Q: The target is a DUF427 domain-containing protein from Burkholderiales: MKAIWNGAVLADSDDIVVVGGDQYFPEAALQRTHTSFSNHRSSSERGQAHYLSLFVNGEFNADAVWFYPEPAEEYPELKGRVAFWKGVQIVD

The starting minibinder is: SHREEMWEVLEGQGEQAEHMRPFIITVMEAMAKASPEKRQSIYEQFSASDIPFIKDVAEVLKKMIEQQ

Predicted starting complex, target first:
């Protein structure tokens, strides 16, 4: 599967975990050249989400990537993985 | 130089600097290739961010635009 935004492949992997309809890619597959750490946080049953922003082809997309550095005990499969929203497309 | 200023912003991230270096290189390359209008657009997008690192990068971008 590939995560694509504004003409760039952000991640490409066959090692995908699906939780709640969201595709979770290995963080090692993420193209770090497009990503910047964010100070935004959110909390849910999955744990505390941390975020990355995207910069692709001159366009900035704040907080478009999320991950759980320490996922909730019920979601150990999320550790070391990233997911996408805010217009990022997931394709086979 | 503005490259040196951008490296100083990067080094201000402490341990995260190594992880942010590829991002900074990408931003600098985009600014070098961009039209004046696109440079201004990139600056405005970064300047509008609440993320402290992105605001610090925006200040260097502003100086780059002033030299165009």
């Amino acid at each position: 599967m590939k995560a694509i935004w504004n003409g760039a492949v952000l991640a490409d992997s066959d090692d995908i975990v699906v939780v709640g309809g969201d595709q979770y890619f290995p963080e090692a597959a993420l193209q770090r050249t497009h990503t910047s750490f964010s100070n935004h946080r959110s909390s849910s049953e999955r744990g505390q989400a941390h975020y990355l922003s995207l910069f692709v082809n001159g366009e900035f997309n704040a907080d478009a990537v999320w991950f759980y550095p320490e996922p909730a005990e019920e979601y150990p499969e999320l550790k070391g993985r990233v997911a996408f929203w805010k217009g990022v497309q997931i394709v086979d | 130089s503005h490259r040196e200023e951008m490296w100083e912003v990067l080094e201000g991230q402490g341990e995260q600097a190594e992880h942010m270096r590829p991002f900074i290189i990408t931003v600098m390359e985009a600014m070098a290739k961009a039209s004046p209008e696109k440079r201004q657009s990139i600056y405005e997008q970064f300047s509008a961010s609440d993320i402290p690192f992105i605001k610090d990068v925006a200040e260097v971008l502003k100086k780059m635009i002033e030299q165009q």

A: Every structure and outcome here is computed by prediction, and none is measured.

Q: The first trial puts arginine in place of the binder's Met20, which rests against target Ser36 and Phe37. Where does it land relative to the starting design?

A: Far below it in predicted binding. No reliable pose emerges, perhaps because a long, charged side chain cannot settle so close to the target's strand.

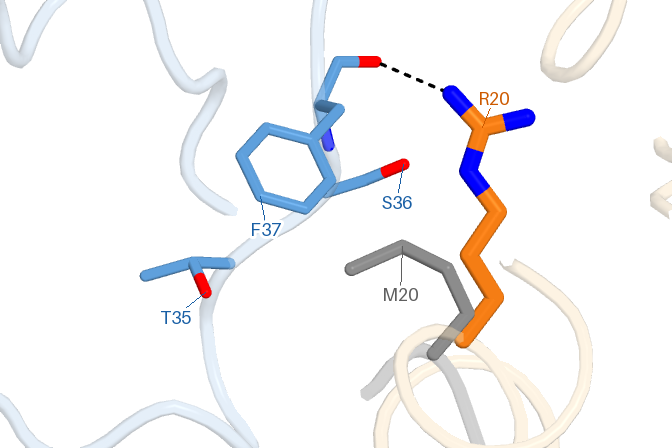
Arginine in place of Met20 near target Ser36 and Phe37, with the old side chain gray, the new one orange and target residues blue. Each close-up shows one of several predicted models, with close polar atoms joined by dashes; a bond that most other predictions lack is treated as absent in the text.

Q: Next come serine in place of Phe23, which lies against target Thr35, Ser36 and Phe55, and asparagine in place of Lys38, which hydrogen-bonds to target Gly58's backbone and salt-bridges to target Glu59. Can I order this without worrying about losing binding?

A: No, predicted binding drops sharply, and the pose becomes uncertain. Losing either the aromatic ring or the positive charge could explain it.

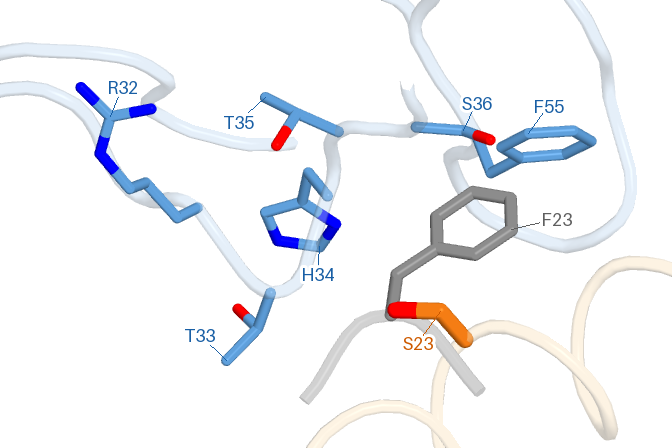
Serine in place of Phe23, near target Thr35, Ser36 and Phe55.

Q: Which way does affinity move with histidine in place of Gln16, which touches target Phe37?

A: Upward, in the prediction, making this the incumbent, the best design so far. Histidine touches the same residue, and its flat ring may suit that aromatic neighbour better.

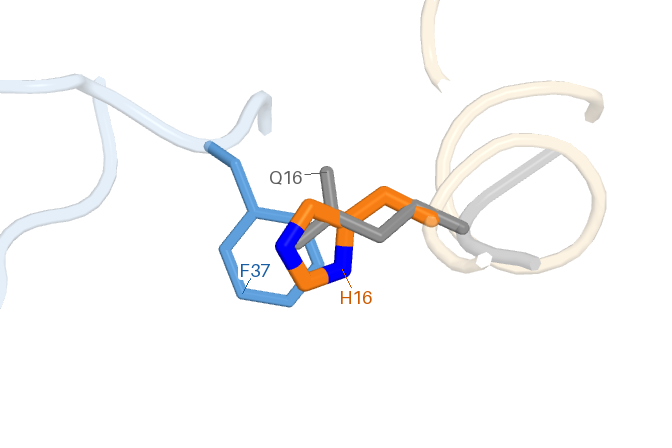
Histidine in place of Gln16, beside target Phe37.

Q: Binder Phe46 sits against target Phe55 and Phe60, and Ser49 grazes Phe60. Is tryptophan in place of both likely to make the binder stickier?

A: No, it is predicted to be far less sticky, with no dependable pose. Two bulky rings may overcrowd the patch, though either alone might be responsible.

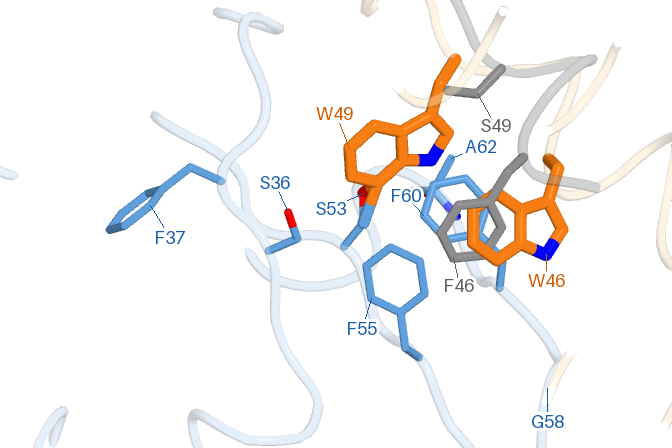
Tryptophan in place of Phe46 and Ser49, near target Phe55 and Phe60.

Q: Judge leucine in place of both Lys38, the partner of target Gly58 and Glu59, and Ile51, which touches target Ser38. Does binding drop?

A: Yes, steeply in the prediction. Leu51 still meets target Ser38, but Leu38 only brushes Gly58. The lost hydrogen bond and salt bridge are plausible causes, though this pair does not isolate them.

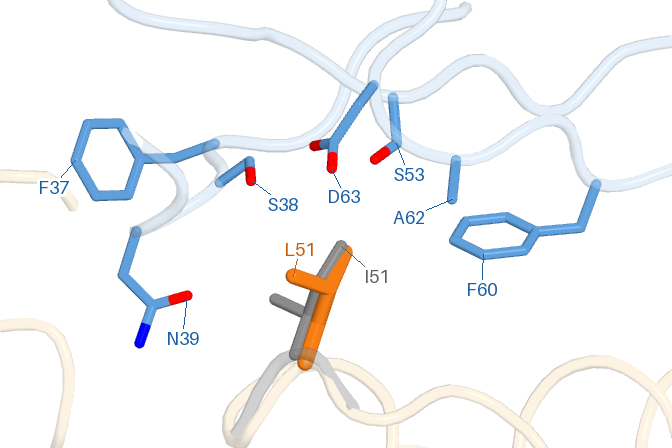
Leucine in place of Ile51, near target Ser38 and Asn39.

Q: Take proline in place of Ala30, which touches target Phe55, with methionine in place of Pro52, which touches target Asn39. Where does that land against the incumbent?

A: Far below it, with no trustworthy pose predicted. Proline lacks the backbone hydrogen a helix needs and may distort the second helix, but the methionine could also contribute.

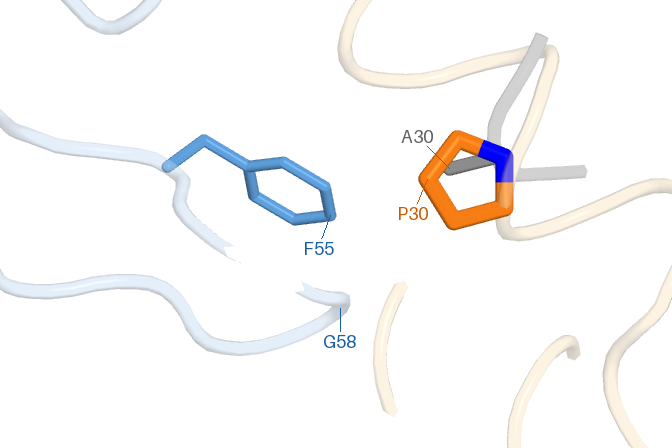
Proline in place of Ala30, near target Phe55 and Gly58.

Q: Can I safely order serine in place of Gln67, which has no stable contact with the target?

A: Yes, predicted binding holds about steady. Serine makes no lasting contact either, and the incumbent stays.

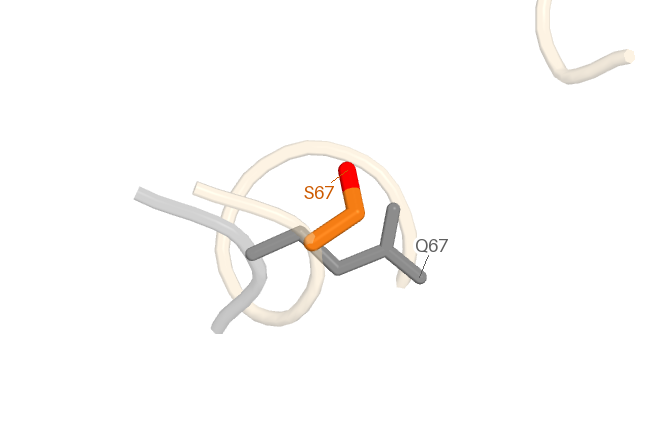
Serine in place of Gln67, with no target residue nearby.

Q: Which way does affinity move with phenylalanine in place of Pro52, the neighbour of target Asn39?

A: Downward, as modelled. The larger ring hardly reaches Asn39. Proline's rigidity at the start of the fourth helix may help hold that contact.

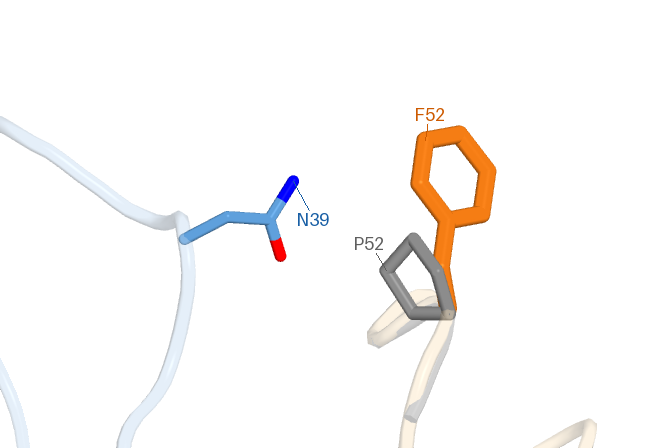
Phenylalanine in place of Pro52, beside target Asn39.

Q: The binder's own Glu59 has no persistent target contact. Is lysine in its place likely to be stickier?

A: No, predicted binding is essentially unchanged. Lysine also finds no partner, which probably explains why reversing the charge matters so little. The incumbent keeps its glutamate.

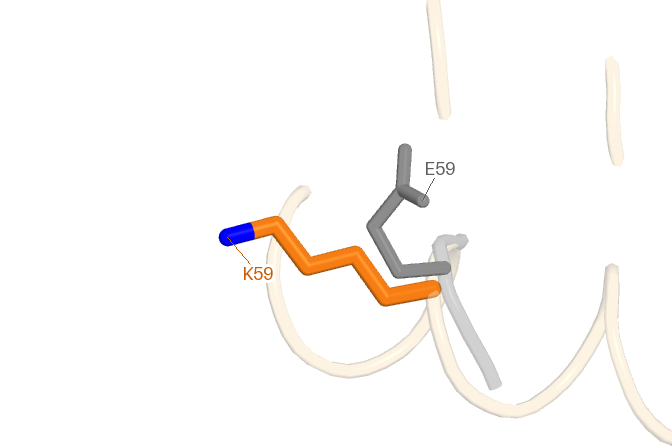
Lysine in place of binder Glu59, with no target residue nearby.

Q: Judge histidine in place of Lys38, which bonds to target Gly58 and Glu59. Does binding drop?

A: Yes, predicted binding falls. Histidine merely skims target Asn57 and Gly58, without the hydrogen bond or salt bridge. Shorter and mostly uncharged, it suggests that lysine's reach and charge matter.

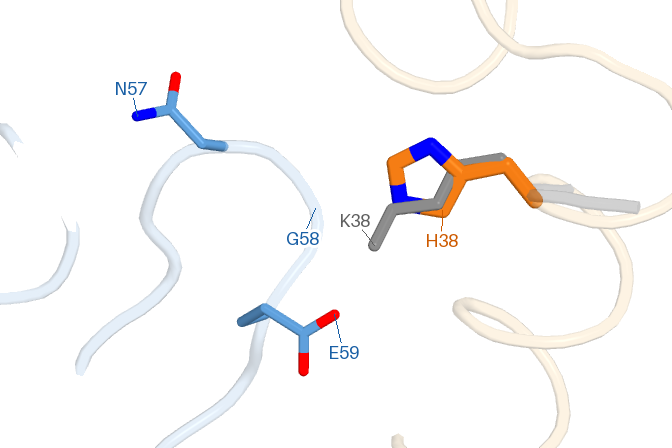
Histidine in place of Lys38, near target Asn57, Gly58 and Glu59.

Q: Where does asparagine in place of Met20, which lies against target Ser36 and Phe37, land relative to the incumbent?

A: Far above it in the prediction, and it takes over, retaining His16. Asn20 still touches Ser36 and now hydrogen-bonds to Phe37's backbone. Binder His19 also gains contact with target Leu52, and binder Phe53 with Ser36. A short amide apparently fits the strand's backbone in a way that neither methionine nor the long arginine does.

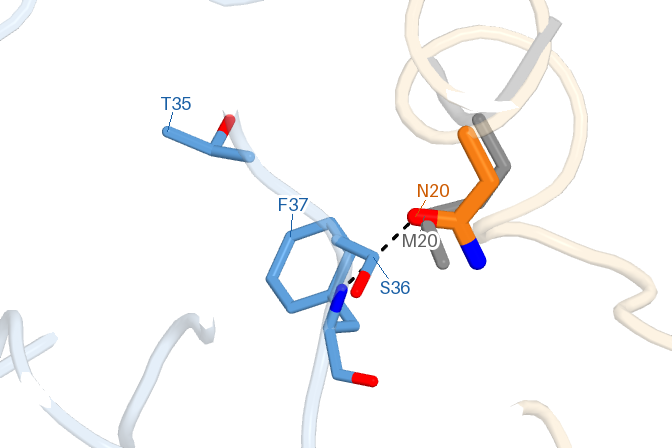
Asparagine in place of Met20, near target Thr35, Ser36 and Phe37.

Q: Binder Ile42 nestles against target Phe55 and Gly58. Can I order arginine in its place without losing binding?

A: No, expect a large drop. Arginine bonds to Gly58's backbone and salt-bridges to target Glu59, and binder Phe23 reaches target Phe60. However, position 42 leaves Phe55, and binder His19, Thr26 and Lys38 lose contacts with target Leu52, Thr33 and Gly58 respectively. The new polar bonds seem a poor trade for hydrophobic packing.

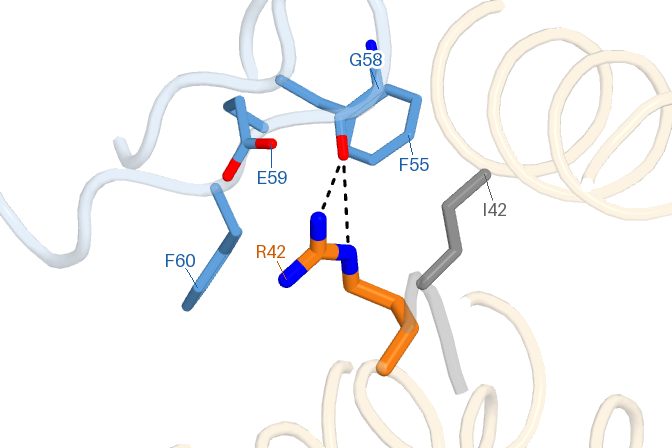
Arginine in place of Ile42, near target Phe55, Gly58 and Glu59.

Q: Which way does affinity move with leucine in place of Ile54, which leans on target Phe60?

A: Sharply downward in the prediction, with no reliable pose. The two residues differ only in branching, so exact shape may matter, either against Phe60 or within the binder's core.

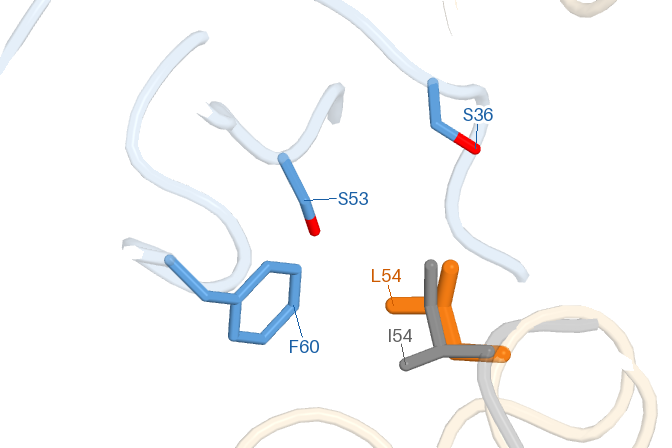
Leucine in place of Ile54, near target Ser53 and Phe60.

Q: Now that Asn20 is present, is serine in place of Gln67, still without a stable target contact, likely to be stickier?

A: No, predicted binding is again about the same. Serine remains out of contact and is not adopted.

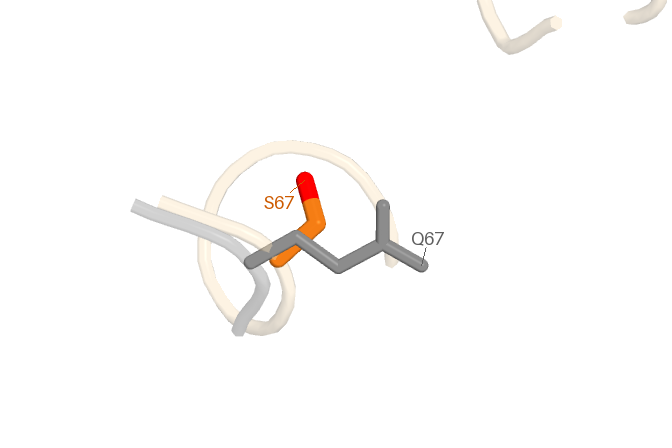
Serine in place of Gln67, with no target residue close by.

Q: Binder His19 touches target Arg32, Phe37 and Leu52 and hydrogen-bonds to Thr35, while Ile42 meets target Phe55 and Gly58. Judge tryptophan in place of His19 with glutamate in place of Ile42. Does binding drop?

A: Yes, predicted binding falls a long way. Both keep their contacts, and tryptophan adds target Glu27 and Leu30, so the contacts don't explain it. A charge beside Phe55 may be costly, as with arginine, but tryptophan could share the blame.

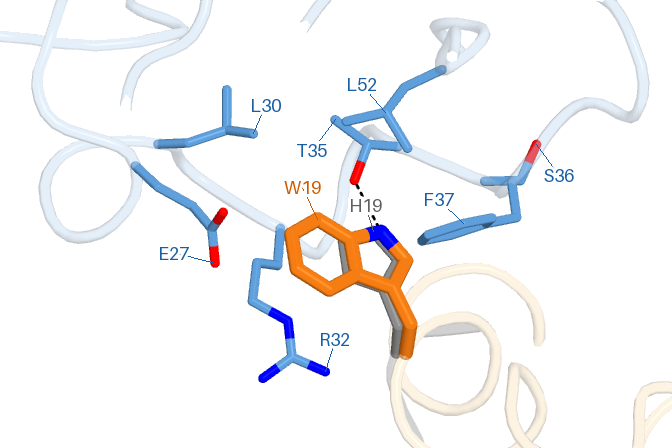
Tryptophan in place of His19, near target Arg32, Thr35, Phe37 and Leu52.

Q: Where does leucine in place of Ile24, together with serine in place of Gln67, land? Neither original residue holds a contact with the target.

A: Above the incumbent in predicted binding, so both mutations carry forward. Neither new residue engages the target, but binder His19 gains hydrogen bonds to target Arg32 and Thr35's backbone, while binder Thr26 loses its bond to Thr33's backbone. Serine alone was neutral, so leucine is the likelier cause, perhaps by subtly reseating the second helix.

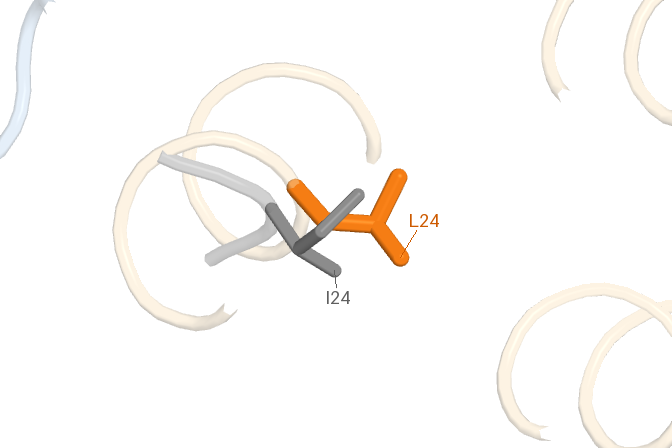
Leucine in place of Ile24, with no target residue nearby.

Q: Can I safely order tryptophan in place of Val27, which sits against target Phe55?

A: No, predicted binding plunges and the pose is uncertain. Several binder side chains already surround Phe55, probably leaving no room for so large a ring.

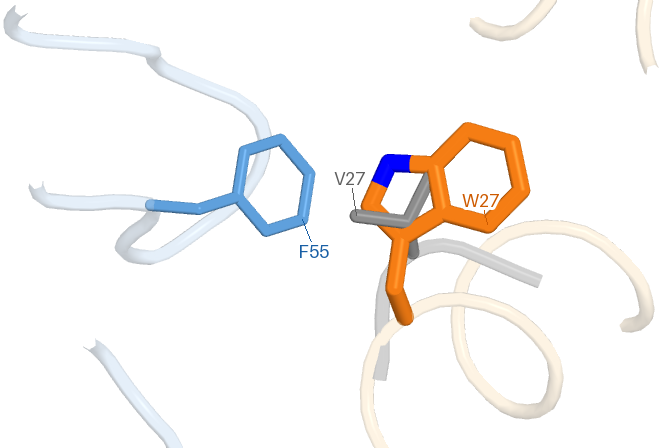
Tryptophan in place of Val27, beside target Phe55.

Q: Binder Gln45 touches target Glu59 and Phe60 and hydrogen-bonds to the backbone of Gly58 and Phe60. Which way does affinity move with lysine in its place?

A: Steeply downward, as modelled. Lysine holds no stable contact, and binder Phe23 loses touch with target His34. Glutamine's amide can both donate and accept hydrogen bonds, whereas lysine only donates, which likely suits this backbone poorly.

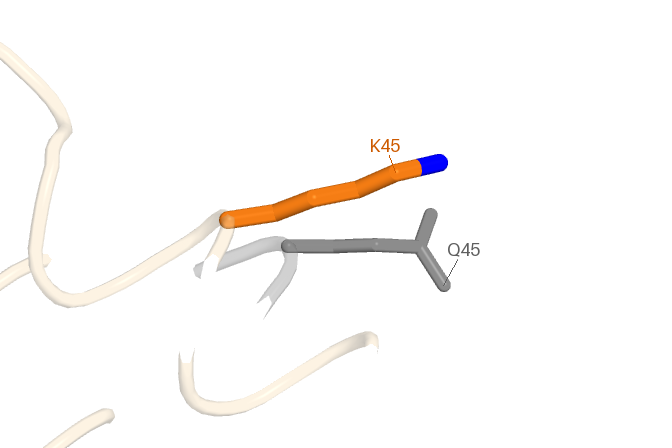
Lysine in place of Gln45, with the old binder laid onto the new pose and no target residue nearby.

Q: Which design is best overall?

A: The one carrying His16, Asn20, Leu24 and Ser67, which has a confidently modelled interface and is predicted to bind far better than the start: SHREEMWEVLEGQGEHAEHNRPFLITVMEAMAKASPEKRQSIYEQFSASDIPFIKDVAEVLKKMIESQ

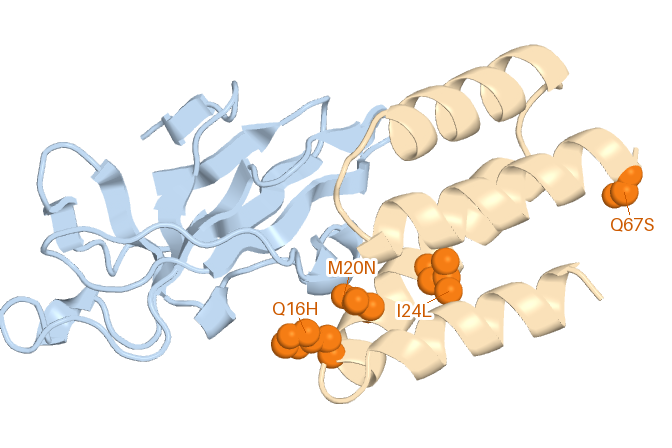
The final complex, with the target pale blue, the binder pale orange and the mutated side chains as orange spheres.

Q: What does this target want from a binder?

A: The predictions favor closely fitted, largely hydrophobic side chains over target Phe55 and Phe60, supplied by binder Phe23, Thr26, Val27, Ala30, Ile42, Phe46 and Ile54. They also favor amides that hydrogen-bond to the target's backbone: Asn20 at Phe37, and Gln45 at Gly58 and Phe60. Binder Lys38 provides a long, positive partner for target Glu59, His16 a ring against Phe37, His19 hydrogen bonds to Arg32 and Thr35, and Pro52 a compact contact with Asn39. Leu24 seems to help indirectly, while binder positions 59 and 67 appear tolerant.

The predictions disfavor arginine at 20, charge at 42, extra bulk at 27 or 52, and giving up Lys38 or Gln45. Even leucine in place of Ile54 fares badly, and added contacts do not by themselves mean better predicted binding.